The target was a PH domain-containing protein with this sequence: MSLDVYIKSKKKEEDREWVANITHNMNKMAQRIFVSENKETLYDYVWRPEELGREIDTDEMKNVLTKGICIMISKRKSLLKYEPENGWGSYDSFLKFLIKYKEACEDHPGYIIEASR

The starting nanobody, numbered sequentially along its chain, was: QWQLVESGGGLVQAGGSLRLSCTASGFTDRPPEEGWYRQTAGNEREWVAFIENDWTKKYADSVEGRFTISRDNAKNTVYLQMNSLKPEDTAVYYCAALVNNRRSLMAYYYWGQGTPVTVSS

Predicted complex (target, then binder):
Amino acid sequence: MSLDVYIKSKKKEEDREWVANITHNMNKMAQRIFVSENKETLYDYVWRPEELGREIDTDEMKNVLTKGICIMISKRKSLLKYEPENGWGSYDSFLKFLIKYKEACEDHPGYIIEASR
Amino acid sequence: QWQLVESGGGLVQAGGSLRLSCTASGFTDRPPEEGWYRQTAGNEREWVAFIENDWTKKYADSVEGRFTISRDNAKNTVYLQMNSLKPEDTAVYYCAALVNNRRSLMAYYYWGQGTPVTVSS
């Protein structure tokens, strides 16, 4: 079971672009990373953007992912404890996913985020 | 080979200022995105500030309004201007470079060796 993330243009609603995939086994690690003043986590934005009570665009997601990446880098030692025991997912694969997602947001400003679980 | 060298740390009185420098070398394409982190004994590193390739700047809540990150591309140097320093800012400060490399599953960031900052009351 895994998450697919897409971005889509507001002008071409049916035209969405696949960005990346990540295992749900990273959920616990993502929940440890607080990215907003409202105590929202990286998990809330990446897995559940539709549940935030507002539409998330690529400009906001880029900022969230940047903070998340910075926290990942600073907290590597403590976050390694949340690596899946079964080997499906890792700190390194999650960091790579976040960087890829951030790059897609940088390249497509003003797009809408869609998460598919 | 990437190399990051920090400088500018030292001892300063509360309310004072310091400017840290991080000079990067060994890159071949574009400058990396860089950030500042700090660490106190017995604790994990704490993110402080980050500057993106488009010059967008981000700060941790604890330093926003007091610290300013900046970049001089001609010198391949990122600066952290630290004003209104408090004793709780005492730490070893590290720069880290975030590298966009799709060919590797490892090492999307590199650390400098650190520069100590002490803020006395």

All structures and outcomes described here were predicted by a model, and none was measured.

The first trial combined E33Q/F50N. The binder's Glu33, in CDR1, formed a salt bridge with target Lys102 but lay near the like-charged Glu106, while its Phe50, in CDR2, rested on target Thr66 and Cys70. Computed binding went down sharply, and the variant could not be placed reliably. Losing the aromatic ring was a plausible cause, though the two substitutions were not separated.

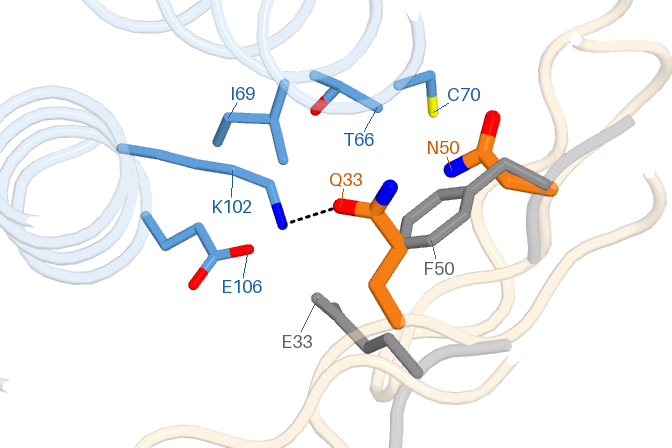
E33Q/F50N is shown with old side chains in gray, new ones in orange, and target residues including Thr66, Cys70 and Lys102 in blue. The close-ups each come from a single predicted structure, whose polar contacts are dashed; a bond that most other predictions lack is treated as absent in the text.

E52D/D54W altered two CDR2 acids: Glu52 paired with target Lys62 and Lys102, and Asp54 with the same Lys62. The variant scored below the starting design, which remained the incumbent. Asp52 kept only an unfavorable proximity to target Glu106, and Trp54 lay against that glutamate, apparently a poor exchange for the salt bridges.

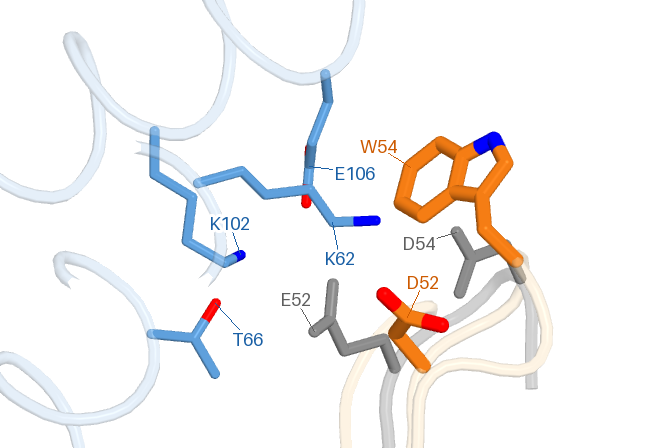
E52D/D54W is shown with target Lys62, Lys102 and Glu106.

Y109Q replaced a CDR3 tyrosine that contacted target Ile73 and Leu95 and hydrogen-bonded to Arg76. It was predicted to bind far worse. No dependable pose emerged, perhaps because glutamine could not cover those hydrophobic side chains as a ring did.

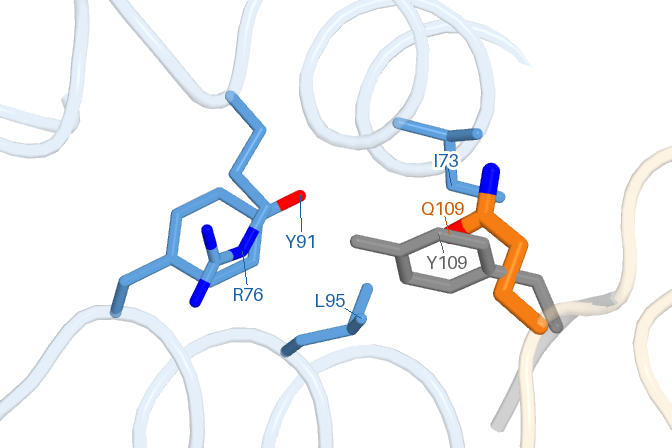
Y109Q is overlaid on the earlier pose beside target Ile73, Arg76 and Leu95.

F50Y/L98E added a hydroxyl to the ring over target Thr66 and Cys70 and replaced the CDR3 leucine touching target Ile69 and Ile99. The pair scored far below the incumbent, and its placement was uncertain. Burying a carboxylate between isoleucines would be costly, although the tyrosine may also have contributed.

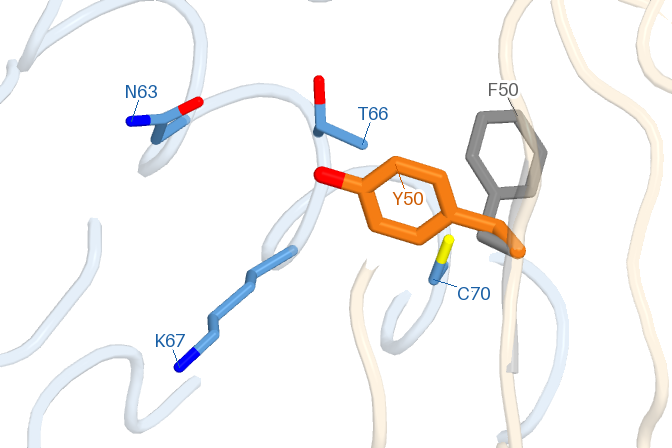
F50Y is overlaid on the earlier pose beside target Thr66, Lys67 and Cys70.

R102S exchanged the CDR3 arginine that formed a salt bridge with target Glu103 for serine. Computed binding fell steeply, leaving no trustworthy pose. The loop probably relied on a long, positive side chain to reach this acidic surface.

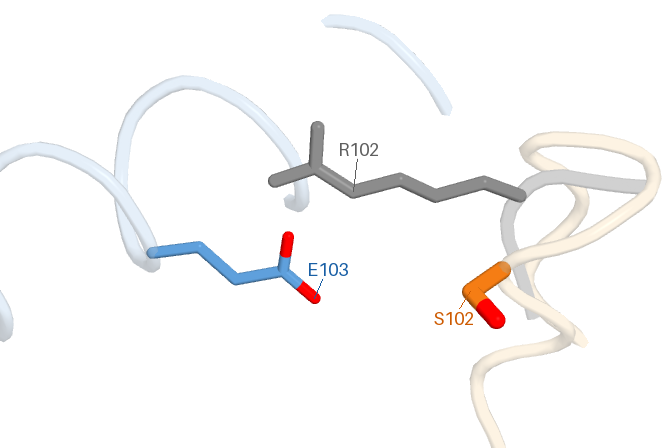
R102S is overlaid on the earlier pose beside target Glu103.

R102N put an amide in place of the same partner of target Glu103. This variant too was predicted to bind far worse and had no settled orientation. Together, the two trials suggested that a short, neutral polar group could not stand in for arginine.

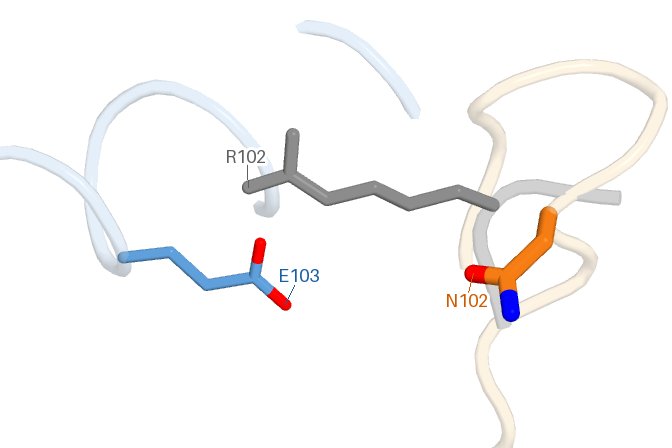
R102N is overlaid on the earlier pose near target Glu103.

Y109E introduced an acid where the binder's tyrosine met target Ile73, Leu95 and Arg76. It scored below the incumbent. The loss was smaller than with glutamine, possibly through attraction to that arginine, but the pose was too uncertain to show such a pairing.

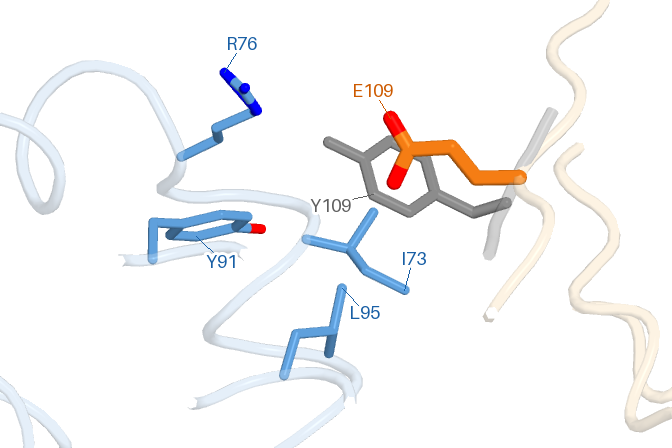
Y109E is shown with target Ile73, Arg76 and Leu95.

Y109H offered a smaller, more polar ring to the same three target residues. Computed binding went far down, again without a reliable pose. Aromaticity alone seemed insufficient, and all three replacements were consistent with a need for tyrosine's broad hydrophobic face.

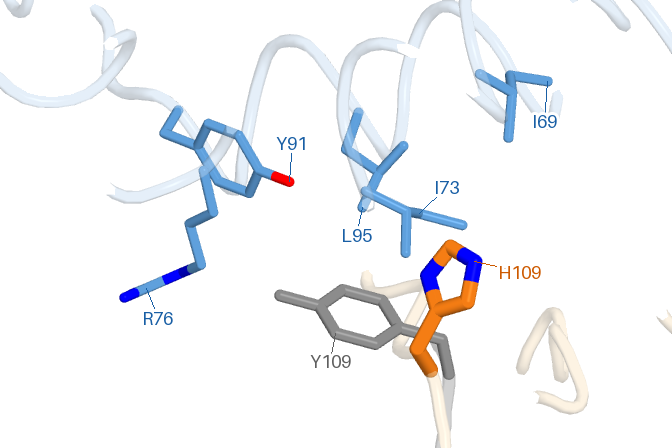
Y109H is overlaid on the earlier pose beside target Ile73, Arg76 and Leu95.

E33L/L105H changed the glutamate near target Lys102 and Glu106, along with a CDR3 leucine that only grazed target Lys96. The variant scored far above the starting design and became the incumbent. Leu33 rested on target Thr66, while His105 lay against target Lys96 and Lys100 and hydrogen-bonded to Glu103. Elsewhere, the binder's Tyr37, Phe50 and Thr56 gained contacts with target Cys70, Lys67 and Lys62, respectively, although some packing on target Leu95 and Ile99 disappeared. Relief of charge repulsion and the new histidine contacts could both have helped.

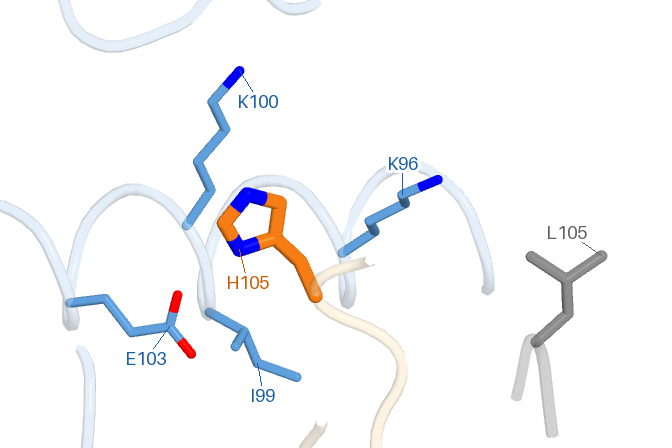
L105H is shown with the old binder overlaid on the new pose, near target Lys96, Lys100 and Glu103.

With both substitutions carried forward, K58Y replaced a CDR2 lysine that leaned on target Asn63. Computed binding went down. Tyr58 hydrogen-bonded to that asparagine and reached target Thr66, but the binder's Phe50 lost its hold on target Thr66 and Lys67. The added ring may have disturbed a more valuable neighbor.

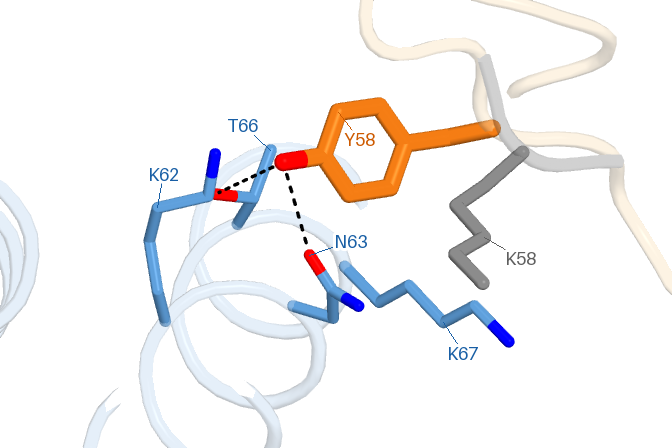
K58Y is shown with target Asn63, Thr66 and Lys67.

S104K/H105F changed a CDR3 serine that brushed target Lys96 and the histidine engaging target Lys96, Lys100 and Glu103. The result was predicted to bind far worse. Lys104 found no lasting partner, and Phe105 only skimmed target Lys96. Phenylalanine could not supply histidine's hydrogen bond, and the target's lysines may have repelled the added charge.

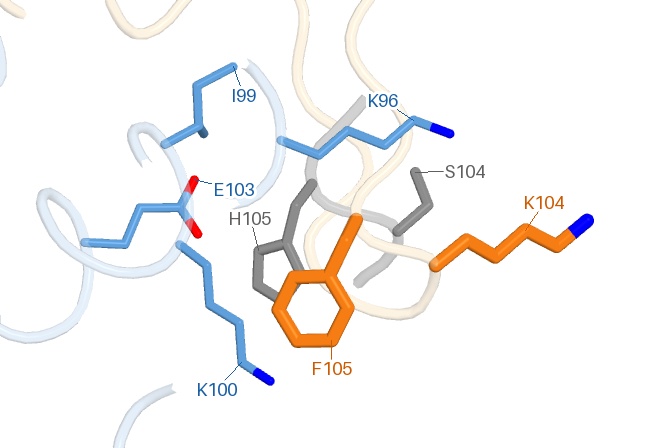
S104K/H105F is shown with target Lys96, Lys100 and Glu103.

H105Q/A107M replaced the same histidine and enlarged a CDR3 alanine that sat on target Ile99. It scored below the incumbent. Met107 reached both Leu95 and Ile99 of the target, but Gln105 made only glancing contact with the two lysines and no hydrogen bond to target Glu103. The extra hydrophobic packing apparently did not compensate.

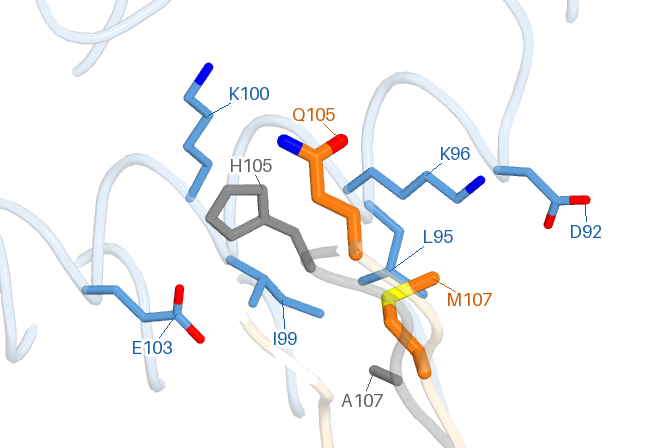
H105Q/A107M is shown with target Leu95, Lys96, Ile99 and Glu103.

L33F enlarged the CDR1 leucine resting on target Thr66. Computed binding dropped heavily, and the complex could not be modelled with confidence. A rigid ring may have been too bulky there, though no contacts were available to confirm it.

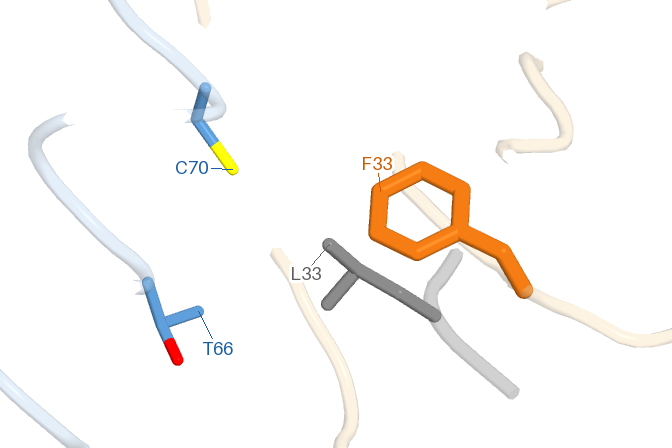
L33F is shown with target Thr66 and Cys70.

F50S/H105D replaced the ring covering target Thr66, Lys67 and Cys70, and the histidine bonded to target Glu103. This pair scored far below the incumbent. Ser50 hardly reached the helix, and Asp105 held no steady contact. Lost packing and repulsion from the target's glutamate were both plausible causes.

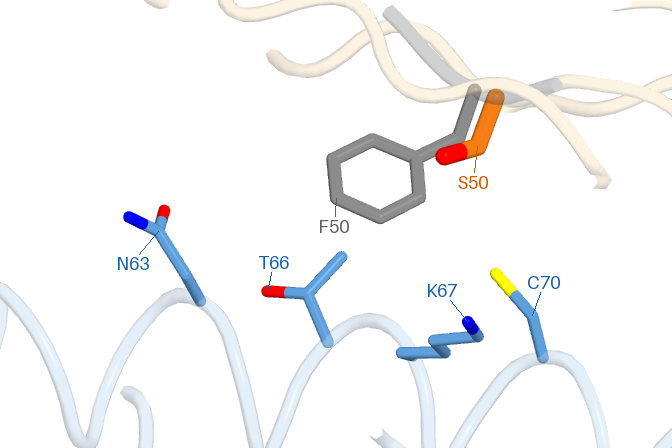
F50S is shown with target Thr66, Lys67 and Cys70.

N100D put a charge on the CDR3 position where asparagine touched target Ile99 and hydrogen-bonded to Glu103. The variant was predicted to bind worse. Asp100 gained a salt bridge to target Lys96 but sat near the negative Glu103. The binder's His105 also lost its lysine contacts, and its Arg102 lost a salt bridge to target Glu106, so the new ion pair seemed to cost more than it supplied.

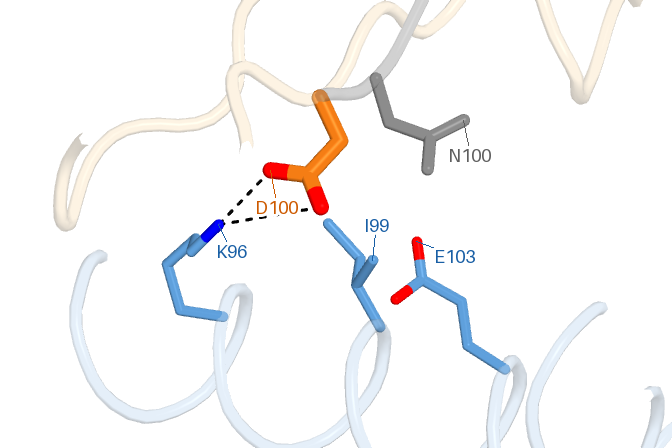
N100D is shown with target Lys96, Ile99 and Glu103.

H105R tested a lone change to the histidine set among target Lys96, Lys100 and Glu103. Computed binding went down. Arg105 only brushed target Lys96, and the binder's Ala107 came off target Ile99. Like the other residues tried here, arginine failed to reproduce histidine's contacts, suggesting that a compact, hydrogen-bonding ring suited the site.

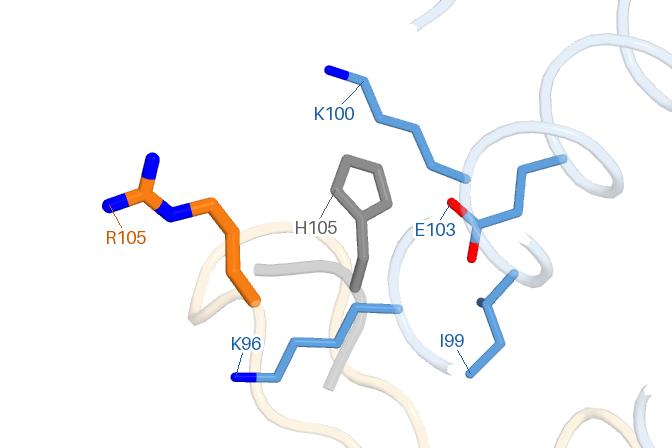
H105R is shown with target Lys96, Lys100 and Glu103.

N100L swapped the asparagine contacting target Ile99 and Glu103 for a hydrophobic residue of similar size. It scored above the incumbent and took its place. Leu100 gave up the hydrogen bond and packed against target Ile99 and Lys102, probably using the lysine's hydrocarbon stem. In the framework, Tyr37 gained a hydrogen bond to the backbone of target Cys70, the Arg45 backbone bonded to target Ser74, and Trp47 reached target Ile71. These gains apparently outweighed the contacts lost by the binder's Thr56 and Ala107.

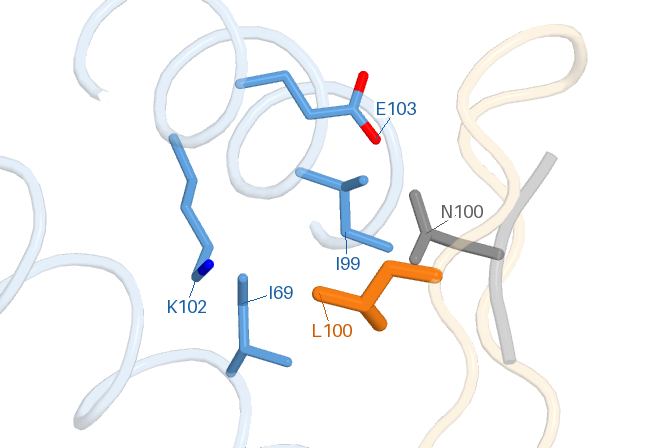
N100L is shown with target Ile99, Lys102 and Glu103.

On that background, D54L/A107L replaced the aspartate paired with target Lys62 and an alanine lightly touching target Ile73, Leu95 and Ile99. The variant was predicted to bind far worse. Leu54 had no stable partner, while Leu107 met target Asp92, Leu95 and Lys96. The binder shifted, taking its Leu33 off target Thr66 and its Tyr37 off target Cys70. Either the missing salt bridge or the added bulk could have moved it.

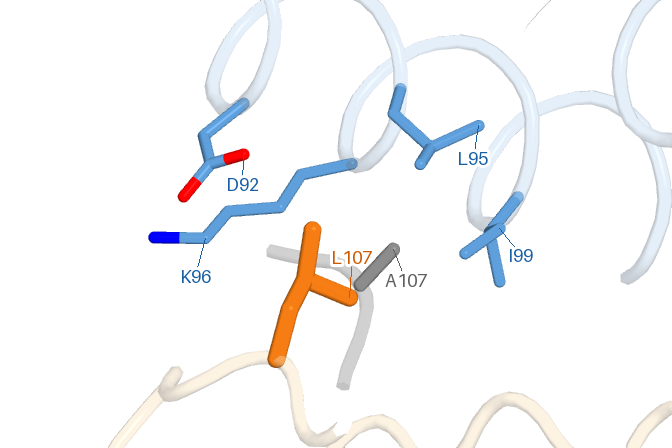
A107L is shown with the old binder overlaid on the new pose, near target Asp92, Leu95 and Lys96.

L100F/H105G changed the leucine on target Ile99 and Lys102 and the histidine, which by then contacted target Lys96, Ile99, Lys100 and Glu103. Computed binding went down by a wide margin. Phe100 retained only the isoleucine contact, and Gly105 scarcely reached target Lys96. Both positions lost packing, and glycine may also have loosened the loop.

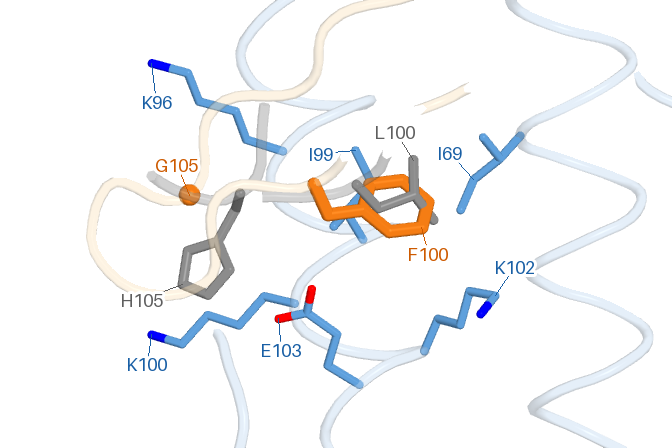
L100F/H105G is shown with target Lys96, Ile99, Lys102 and Glu103.

The best design carried E33L/N100L/L105H, scored far above the start and had a confidently predicted interface. Its sequence was: QWQLVESGGGLVQAGGSLRLSCTASGFTDRPPLEGWYRQTAGNEREWVAFIENDWTKKYADSVEGRFTISRDNAKNTVYLQMNSLKPEDTAVYYCAALVLNRRSHMAYYYWGQGTPVTVSS

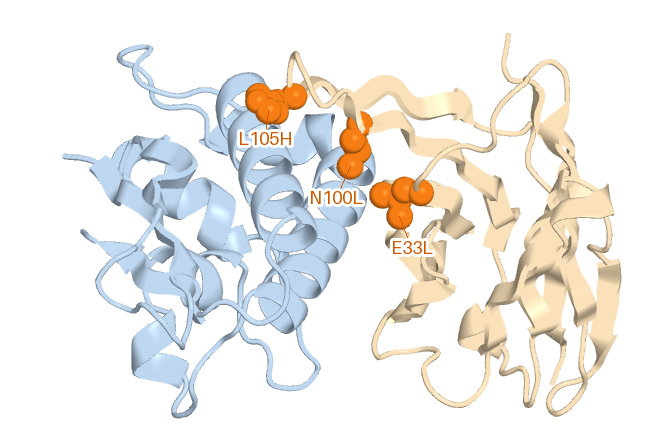
The final complex is shown with the target in pale blue, the binder in pale orange and the E33L/N100L/L105H side chains as orange spheres.

Against this largely helical site, the predictions favored medium-sized aliphatic residues at binder positions 33 and 100, with one leucine on target Thr66 and the other on target Ile99 and Lys102. At binder position 105 they favored histidine, which combined packing on target Lys96, Ile99 and Lys100 with a hydrogen bond to Glu103. Only N100L was isolated as a gain, although L33F and H105R each supported keeping the other two residues.

The favored interface also kept broad aromatic faces, with the binder's Phe50 over target Thr66, Lys67 and Cys70, and its Tyr109 on target Ile73. Complementary charges flanked them: binder Glu52 and Asp54 paired with target Lys62, the glutamate also reached target Lys102, and binder Arg102 finished paired with target Glu106 and Asp107. The evidence at positions 50, 52 and 54 came only from double substitutions. Framework residues Tyr37, Glu44, Arg45 and Trp47 lined the target from Cys70 to Ser78 but were never varied.

The predictions disfavored extra aromatic bulk at binder positions 33 and 58, short neutral residues at 102, and variants with acids at 98, 100, 105 or 109. They also went against substitutions such as K58Y and N100D, which added a hydrogen bond or salt bridge while their neighbors lost packing.